Engineer: What surface does this minibinder cover? The target is a DUF4232 domain-containing protein from Streptomyces, or possibly one domain of it.

Target: MGTRTSSRPSACTTATAKIVVSKVSRPVNHLALTVTNTGSRPCDALGAPFVGFDYSQAPIRIVEDSKPQAVVTLAPGESAYASLILTGEPGPDTHGTTVKTIKVYITPDSGTTVTAPKGTYADDGAAVSYWQRNLEDALMY

Starting binder: QKERIEQLFEQFKEAFDQGQFEKAIKVLFQAQQELYEYEEEGGEDADEFFEDFHEAQEDLWYHMRRQ

Modelled complex:
Amino acid sequence: MGTRTSSRPSACTTATAKIVVSKVSRPVNHLALTVTNTGSRPCDALGAPFVGFDYSQAPIRIVEDSKPQAVVTLAPGESAYASLILTGEPGPDTHGTTVKTIKVYITPDSGTTVTAPKGTYADDGAAVSYWQRNLEDALMY
Amino acid sequence: QKERIEQLFEQFKEAFDQGQFEKAIKVLFQAQQELYEYEEEGGEDADEFFEDFHEAQEDLWYHMRRQ
């Protein structure tokens, strides 16, 4: 081998990928996050995004059981999906509010801020899944 | 490398203990990304490090939501 070759594509970044938040009809209390490779080379949707609401710097928890068996690699134009679970089990300490913006981190240094769908309500039980190959798998969490 | 992952968790712990939460978040995100490289290279203990990652992320979340 005369040259060194990479064994895996680089992680997707905010320069090579676009983030969209969408309403879903089922399950209730969920939104869908979509990351799309807008670059010209494959990139990996690695791990789980970190997500914050409005001006809070506290990232919500990650659904540990949603880690996929294989890294999700996106060819140009392909997408991966994560569920954004807005509410947890109701209880006496449950506090929620209407969310206006959602900040989604797919790199350590910067996030993408998106407008939340109108009427988005989230509480202390909110969580985000790992990136999944298809939407149906993401929404099972 | 294993040593790099351990260094990132140590950096997280120092930042978290000192209340440098913005730094702690960045370091933890970096650790998640580097864990995938470690796992792909066949690193032993990758599953245990992912468990450590989730524990750290939950510690950060529980602590910061009380701010």
């Amino acid at each position: 081998m005369g040259t060194r070759t990479s064994s895996r594509p680089s992680a997707c970044t905010t320069a090579t990928a676009k983030i969209v938040v969408s309403k879903v009809s089922r399950p209730v209390n969920h939104l869908a996050l979509t990351v799309t490779n807008t670059g010209s080379r494959p990139c990996d949707a690695l791990g789980a995004p970190f997500v914050g609401f409005d001006y809070s710097q506290a990232p919500i928890r990650i659904v540990e059981d949603s880690k996929p068996q294989a890294v999700v690699t996106l060819a140009p134009g392909e997408s991966a999906y994560a569920s954004l679970i807005l509410t947890g089990e109701p209880g006496p300490d449950t506090h929620g509010t209407t969310v206006k913006t959602i900040k989604v981190y797919i790199t350590p240094d910067s996030g993408t801020t998106v407008t939340a769908p109108k009427g988005t309500y989230a509480d202390d039980g909110a969580a985000v899944s790992y990136w999944q190959r298809n939407l149906e798998d993401a929404l099972m969490y | 490398q294993k040593e790099r992952i351990e260094q990132l968790f140590e950096q997280f712990k120092e930042a978290f203990d000192q209340g440098q939460f913005e730094k702690a978040i960045k370091v933890l995100f970096q650790a998640q990304q580097e864990l995938y490289e470690y796992e792909e290279e066949g690193g032993e203990d990758a599953d245990e490090f992912f468990e450590d990652f989730h524990e750290a992320q939950e510690d950060l979340w529980y602590h910061m939501r009380r701010q």

Analyst: It covers a patch made largely of loops, around the target's strand residues Phe50 and Tyr105. Prolines and isoleucines add nonpolar surface, and the patch also holds the charged Arg8, Glu64, Lys67 and Asp124. The binder meets it with its second and third helices. All structures and outcomes here are computed, not measured.

Engineer: Taking the starting design as the baseline, what does binder Glu58 to Asp do?

Analyst: The mutant ranks about the same, so the baseline stays. Glu58, on the third helix, only grazes target Arg61. Asp lies near the like charge of target Glu64, and binder Glu40 loses its salt bridge to target Arg8, while binder Gln57 gains a hydrogen bond to the target backbone. These shifts may offset one another.

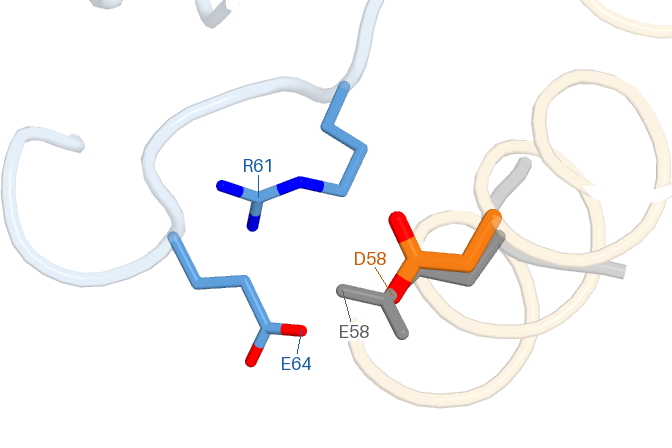
Binder Glu58 to Asp near target Arg61 and Glu64, with the old side chain gray, the new one orange and target residues blue. Dashes in these pictures mark polar contacts in a single prediction; a bond that most other predictions lack is treated as absent in the text.

Engineer: And Gln32 to Glu, on the binder's second helix?

Analyst: Predicted affinity is lower, and Gln stays. It rests against target Gly47 and hydrogen-bonds to the backbone of Ala48. Glu keeps that bond and adds one to target Tyr130, but leaves Gly47. A charge may be costly in a spot this close to the target backbone.

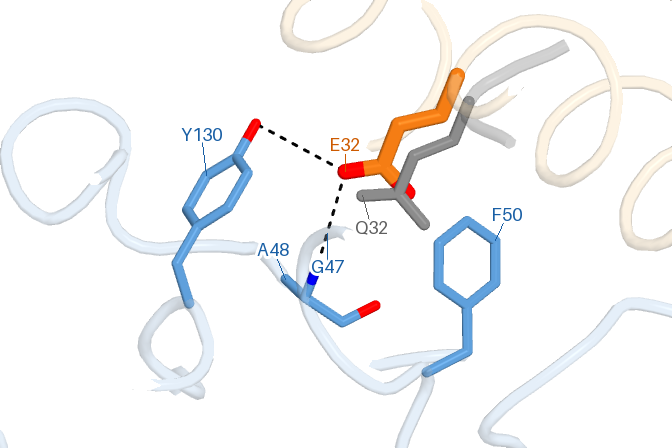
Binder Gln32 to Glu, with target Gly47, Ala48, Phe50 and Tyr130.

Engineer: What about binder Arg65 to Met?

Analyst: That scores below the baseline. Arg65, near the end of the third helix, forms a salt bridge with target Asp124. Met still touches Asp124 but cannot pair with its charge, which probably explains the loss.

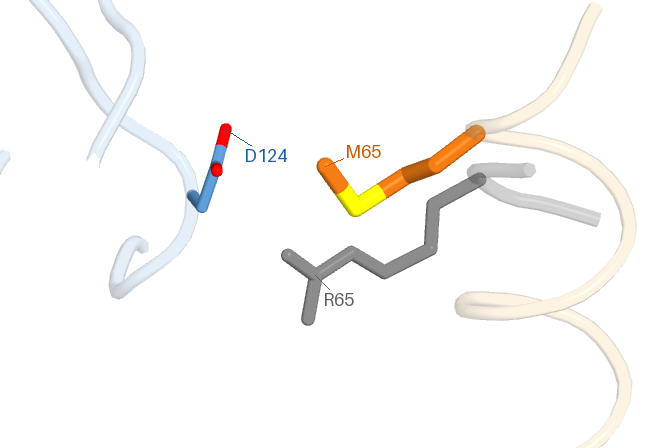
Binder Arg65 to Met beside target Asp124.

Engineer: Suppose binder Glu40 becomes Asp.

Analyst: The modelled interaction gets stronger, and this mutant becomes the baseline. Both acids, on the second helix, touch target Arg8 and form a salt bridge with it, so the contacts don't explain the gain. The shorter side chain might give up less flexibility in making the same pair.

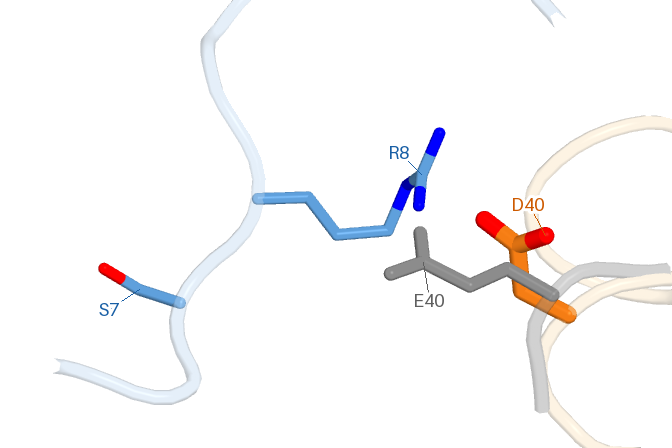
Binder Glu40 to Asp, with target Ser7 and Arg8.

Engineer: How does binder Lys2 to Arg fare?

Analyst: It is predicted to be neutral and isn't kept. The position is on the first helix, where neither residue has a lasting contact with the target, and the charge is unchanged.

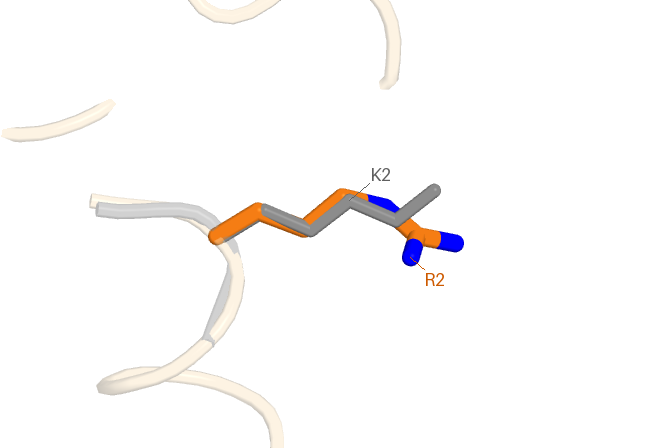
Binder Lys2 to Arg, with no target residue close enough to draw.

Engineer: What happens with Ile25 to Arg on the binder's second helix?

Analyst: It ranks better, and Arg25 joins Asp40 in the baseline. Ile lies against target Phe50 and Pro59. Arg keeps Phe50, trades Pro59 for Tyr105 and hydrogen-bonds to the backbone of target Pro108. Its long stem can cover aromatic rings while its tip donates to a carbonyl, a combination that plausibly suits this site.

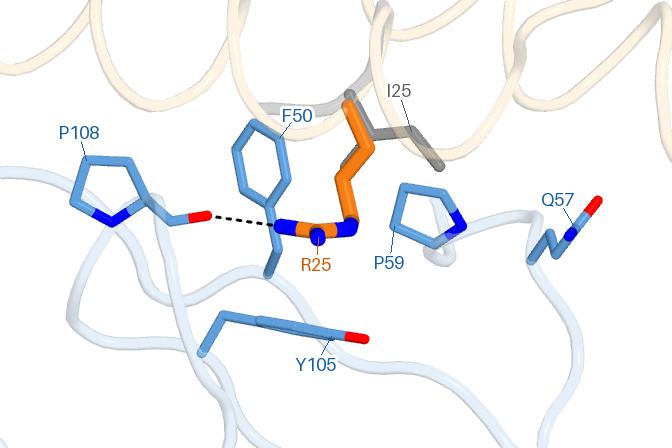
Binder Ile25 to Arg among target Phe50, Gln57, Pro59, Tyr105 and Pro108.

Engineer: And binder Trp61 to Thr?

Analyst: Predicted affinity is higher, so Thr61 is carried forward too. Trp, on the third helix, leans on target Ile60 and Arg61. Thr keeps Ile60, touches Pro59 and hydrogen-bonds to the Pro59 backbone. Nearby, binder Gln57 gains target Phe50 while losing Arg61 and a bond to the Ile62 backbone. A small hydroxyl-bearing residue may fit this loop more closely than a bulky ring.

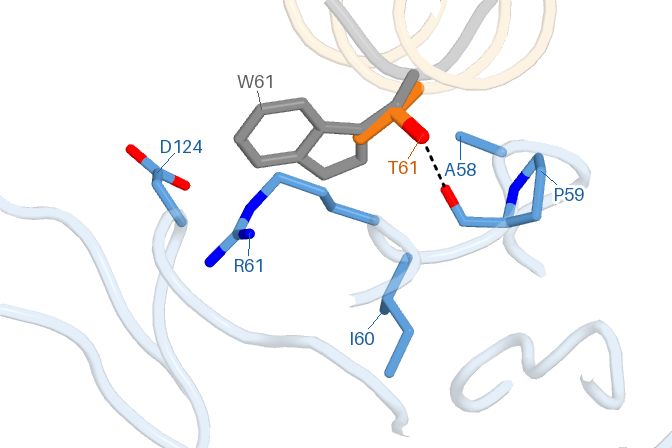
Binder Trp61 to Thr, with target Ala58, Pro59, Ile60, Arg61 and Asp124.

Engineer: Back at binder position 25, what does Arg to Met do?

Analyst: The modelled interaction gets weaker, so Arg stays. Met covers target Phe50, Pro59 and Tyr105, but cannot make the bond to the Pro108 backbone, and binder Thr61 loses its packing against Pro59. Nonpolar coverage alone appears to supply only part of what Arg offers.

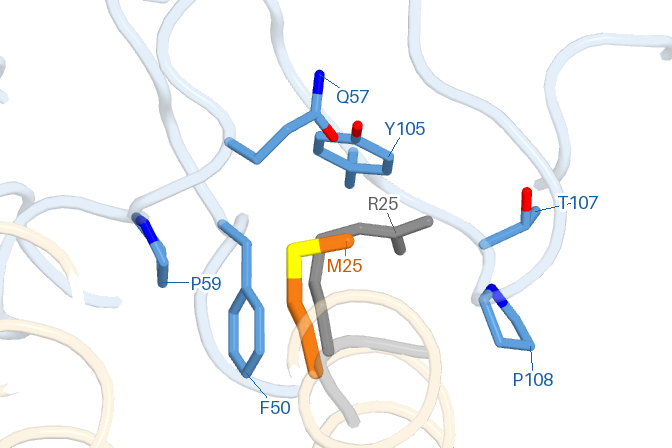
Binder Arg25 to Met near target Phe50, Pro59, Tyr105 and Pro108.

Engineer: What about binder Gln32 to Thr?

Analyst: The mutant ranks far worse. Thr holds no stable contact with the target, giving up both Gly47 and the bond to the Ala48 backbone. Binder Tyr36 also leaves target Lys67 and Val71, and new contacts elsewhere don't compensate. Taken with Glu, this suggests the site needs both the reach and the neutral amide of Gln.

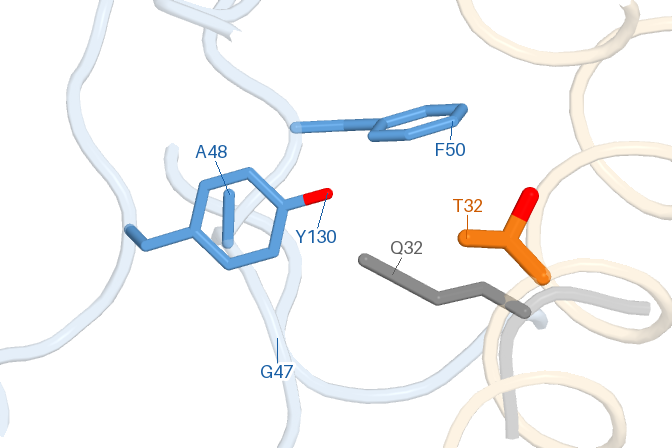
Binder Gln32 to Thr, with target Gly47, Ala48, Phe50 and Tyr130.

Engineer: How does the binder's Gln57 to Met compare?

Analyst: It scores far below the baseline. Gln57, on the third helix, touches target Phe50 and Ile62 and hydrogen-bonds to the Ile60 backbone. With Met, the binder is modelled in a different pose, where this residue meets target Tyr121. A long side chain with no polar tip may sit poorly against that backbone, though the shift makes the cause hard to isolate.

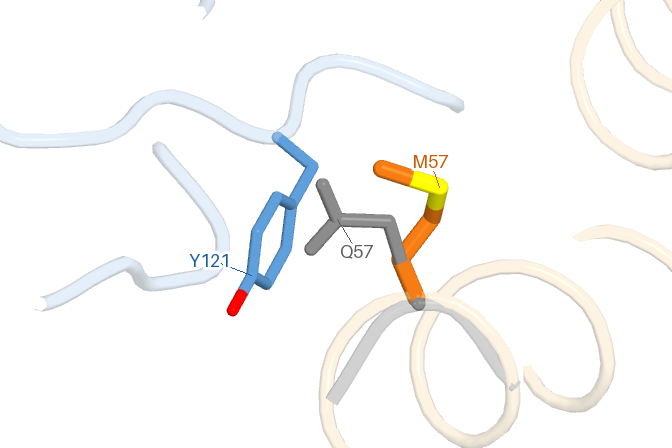
Binder Gln57 to Met near target Tyr121, with the old binder laid onto the new pose.

Engineer: And if binder Arg25 becomes Ser?

Analyst: Predicted affinity is much lower. Ser only brushes target Phe50, Gln57 and Pro59, and it loses Tyr105 and the Pro108 bond. Binder Leu28 also comes away from target Phe50. Ser is probably too short either to cover the rings or to reach the backbone beyond them.

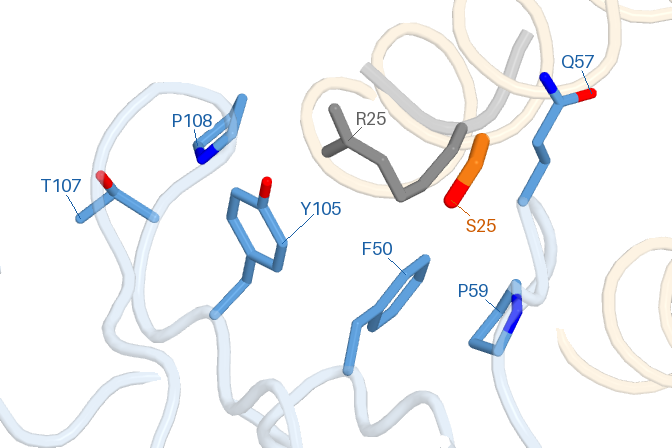
Binder Arg25 to Ser, with target Phe50, Gln57, Pro59, Tyr105 and Pro108.

Engineer: What does reversing a charge do, with binder Glu51 to Lys?

Analyst: It ranks level with the baseline, which stands. Glu51, on the third helix, makes no persistent target contact, and Lys merely skims target Glu64. The opposite charges form no salt bridge, and added contacts from binder His54 and Gln57 to target Ile62 bring no evident benefit.

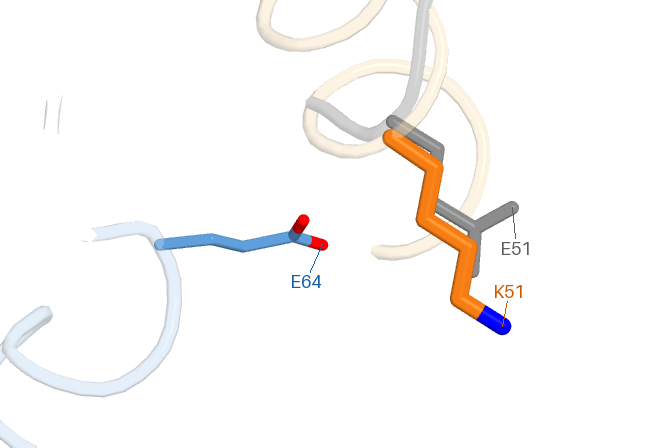
Binder Glu51 to Lys near target Glu64.

Engineer: And Glu44 to Pro in the binder?

Analyst: Predicted affinity is essentially unchanged, so Glu stays. The position lies in the loop between the second and third helices, and neither residue engages the target. A loop can often accommodate proline's rigid ring. Binder Lys26 loses contact with target Pro108, at no apparent cost.

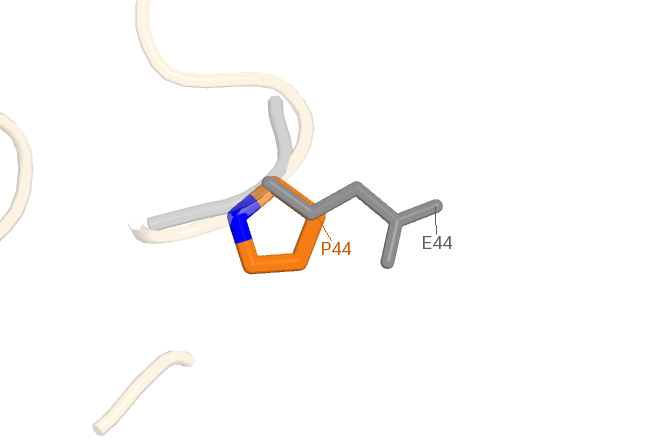
Binder Glu44 to Pro, with no target residue near enough to show.

Engineer: What comes of binder Phe29 to Asn?

Analyst: That mutation is predicted to be strongly deleterious. Phe29, on the second helix, nestles against target Phe50, Tyr105, Ile106, Thr107 and Pro108. With Asn, the binder cannot be placed reliably, so there are no new contacts to trust. A small polar amide presumably cannot replace the ring's broad nonpolar surface.

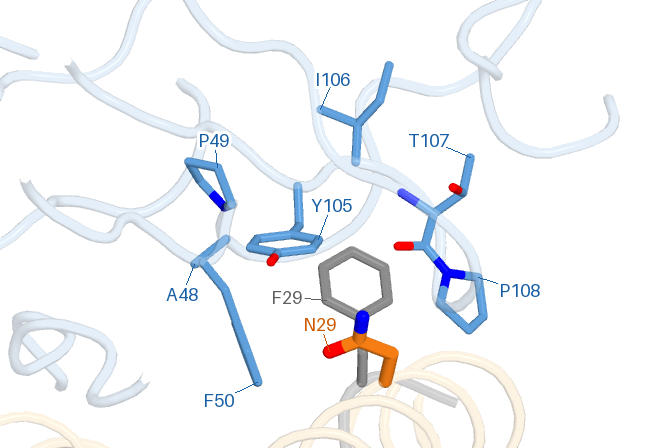
Binder Phe29 to Asn, laid onto the earlier pose, near target Phe50, Tyr105, Ile106, Thr107 and Pro108.

Engineer: What about the binder's own Phe50, changed to Gln?

Analyst: The modelled interaction gets much weaker. This third-helix ring lies against target Lys67. Gln keeps that contact and adds a hydrogen bond to target Tyr130, but packing is lost elsewhere: binder Gln33, Gln57 and Thr61 lose it with target Leu46, Phe50 and Pro59, respectively. The ring may help seat the helices in a way the new bond cannot.

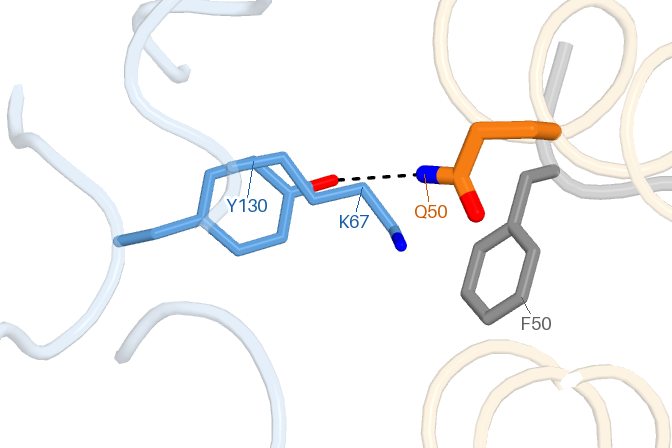
Binder Phe50 to Gln, with target Lys67 and Tyr130.

Engineer: How does binder Glu37 to His come out?

Analyst: It ranks worse and isn't adopted. Neither residue at this second-helix position keeps a contact with the target, and the only other change is that binder His54 gains target Ile62. The contacts don't account for the drop. Losing a negative charge in the vicinity of target Arg8 is one possibility.

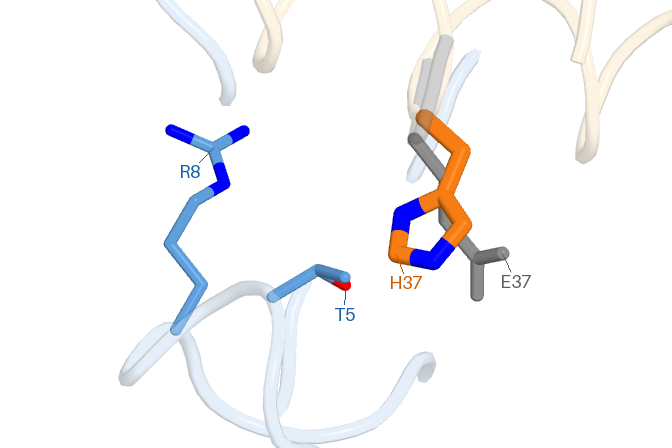
Binder Glu37 to His, with target Thr5 and Arg8.

Engineer: And the binder's Gln57 to Ser?

Analyst: It scores on a par with the baseline, so Gln remains. Ser has only a glancing contact with target Ile62, and gives up target Phe50 and the bond to the Ile60 backbone. Those contacts therefore look dispensable. The drop with Met more likely reflects a poor fit of Met itself than the missing bond.

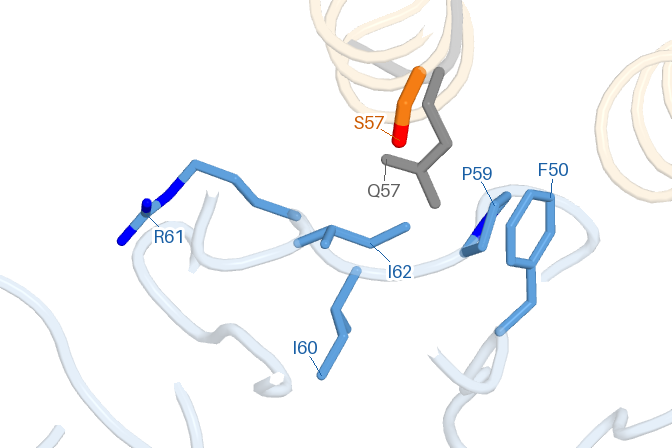
Binder Gln57 to Ser, with target Phe50, Pro59, Ile60, Arg61 and Ile62.

Engineer: What does binder Arg25 to Glu do?

Analyst: The mutant ranks far below the baseline. Glu touches target Phe50 and Pro59 but loses Tyr105 and the Pro108 bond, while binder Leu28 and Thr61 lose packing against Phe50 and Pro59. A carboxylate cannot donate to a backbone carbonyl and is costly to bury against rings, which may be why it does worse than Met.

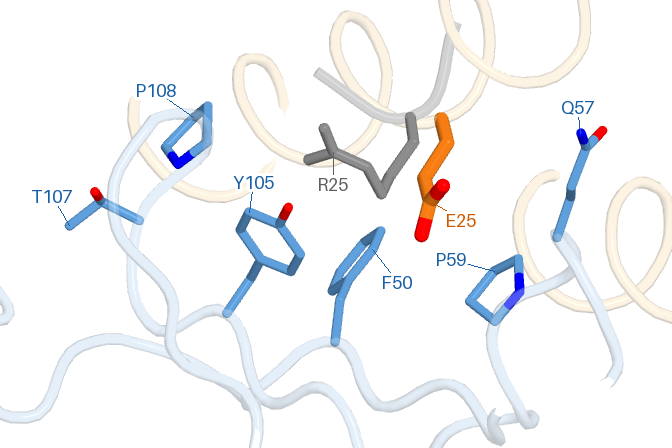
Binder Arg25 to Glu among target Phe50, Gln57, Pro59, Tyr105 and Pro108.

Engineer: Which design comes out best overall?

Analyst: The one carrying Ile25 to Arg, Glu40 to Asp and Trp61 to Thr. It ranks far better than the start, and its interface is predicted with confidence.

Final binder: QKERIEQLFEQFKEAFDQGQFEKARKVLFQAQQELYEYEDEGGEDADEFFEDFHEAQEDLTYHMRRQ

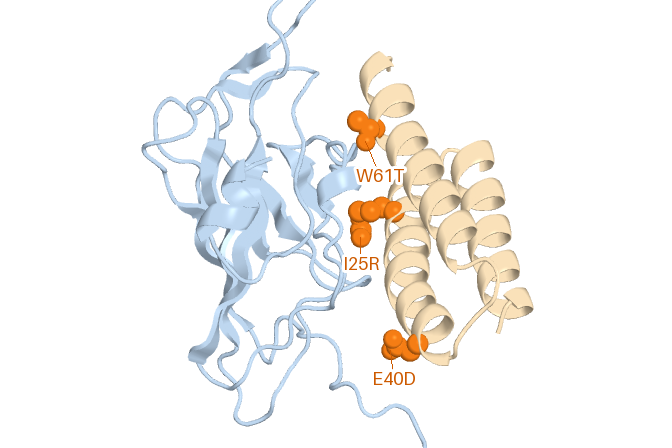
The whole final complex, with the target pale blue, the binder pale orange and the side chains that differ from the start as orange spheres.

Engineer: So what does this target want from a binder?

Analyst: On the binder's second helix, the predictions favor an aromatic ring at 29 against the target's Phe50 and Tyr105 patch, a long hydrogen-bond donor such as Arg at 25 reaching the Pro108 backbone, and neutral Gln at 32 for the Ala48 backbone. At 40, Asp is preferred to Glu opposite target Arg8. Binder Tyr36, Glu39, Phe53 and His54 also line the modelled interface, though no mutation tests them.

On the third helix, they favor Phe at 50 against target Lys67, small polar Thr at 61 beside the Pro59 backbone, and Arg at 65 facing Asp124. Position 57 accepts Gln or Ser, and the swaps at 2, 44, 51 and 58 make little difference.

They disfavor polar amides in place of the binder's rings at 29 and 50, short or acidic residues at 25 and 32, Met at 25, 57 or 65, and His at 37.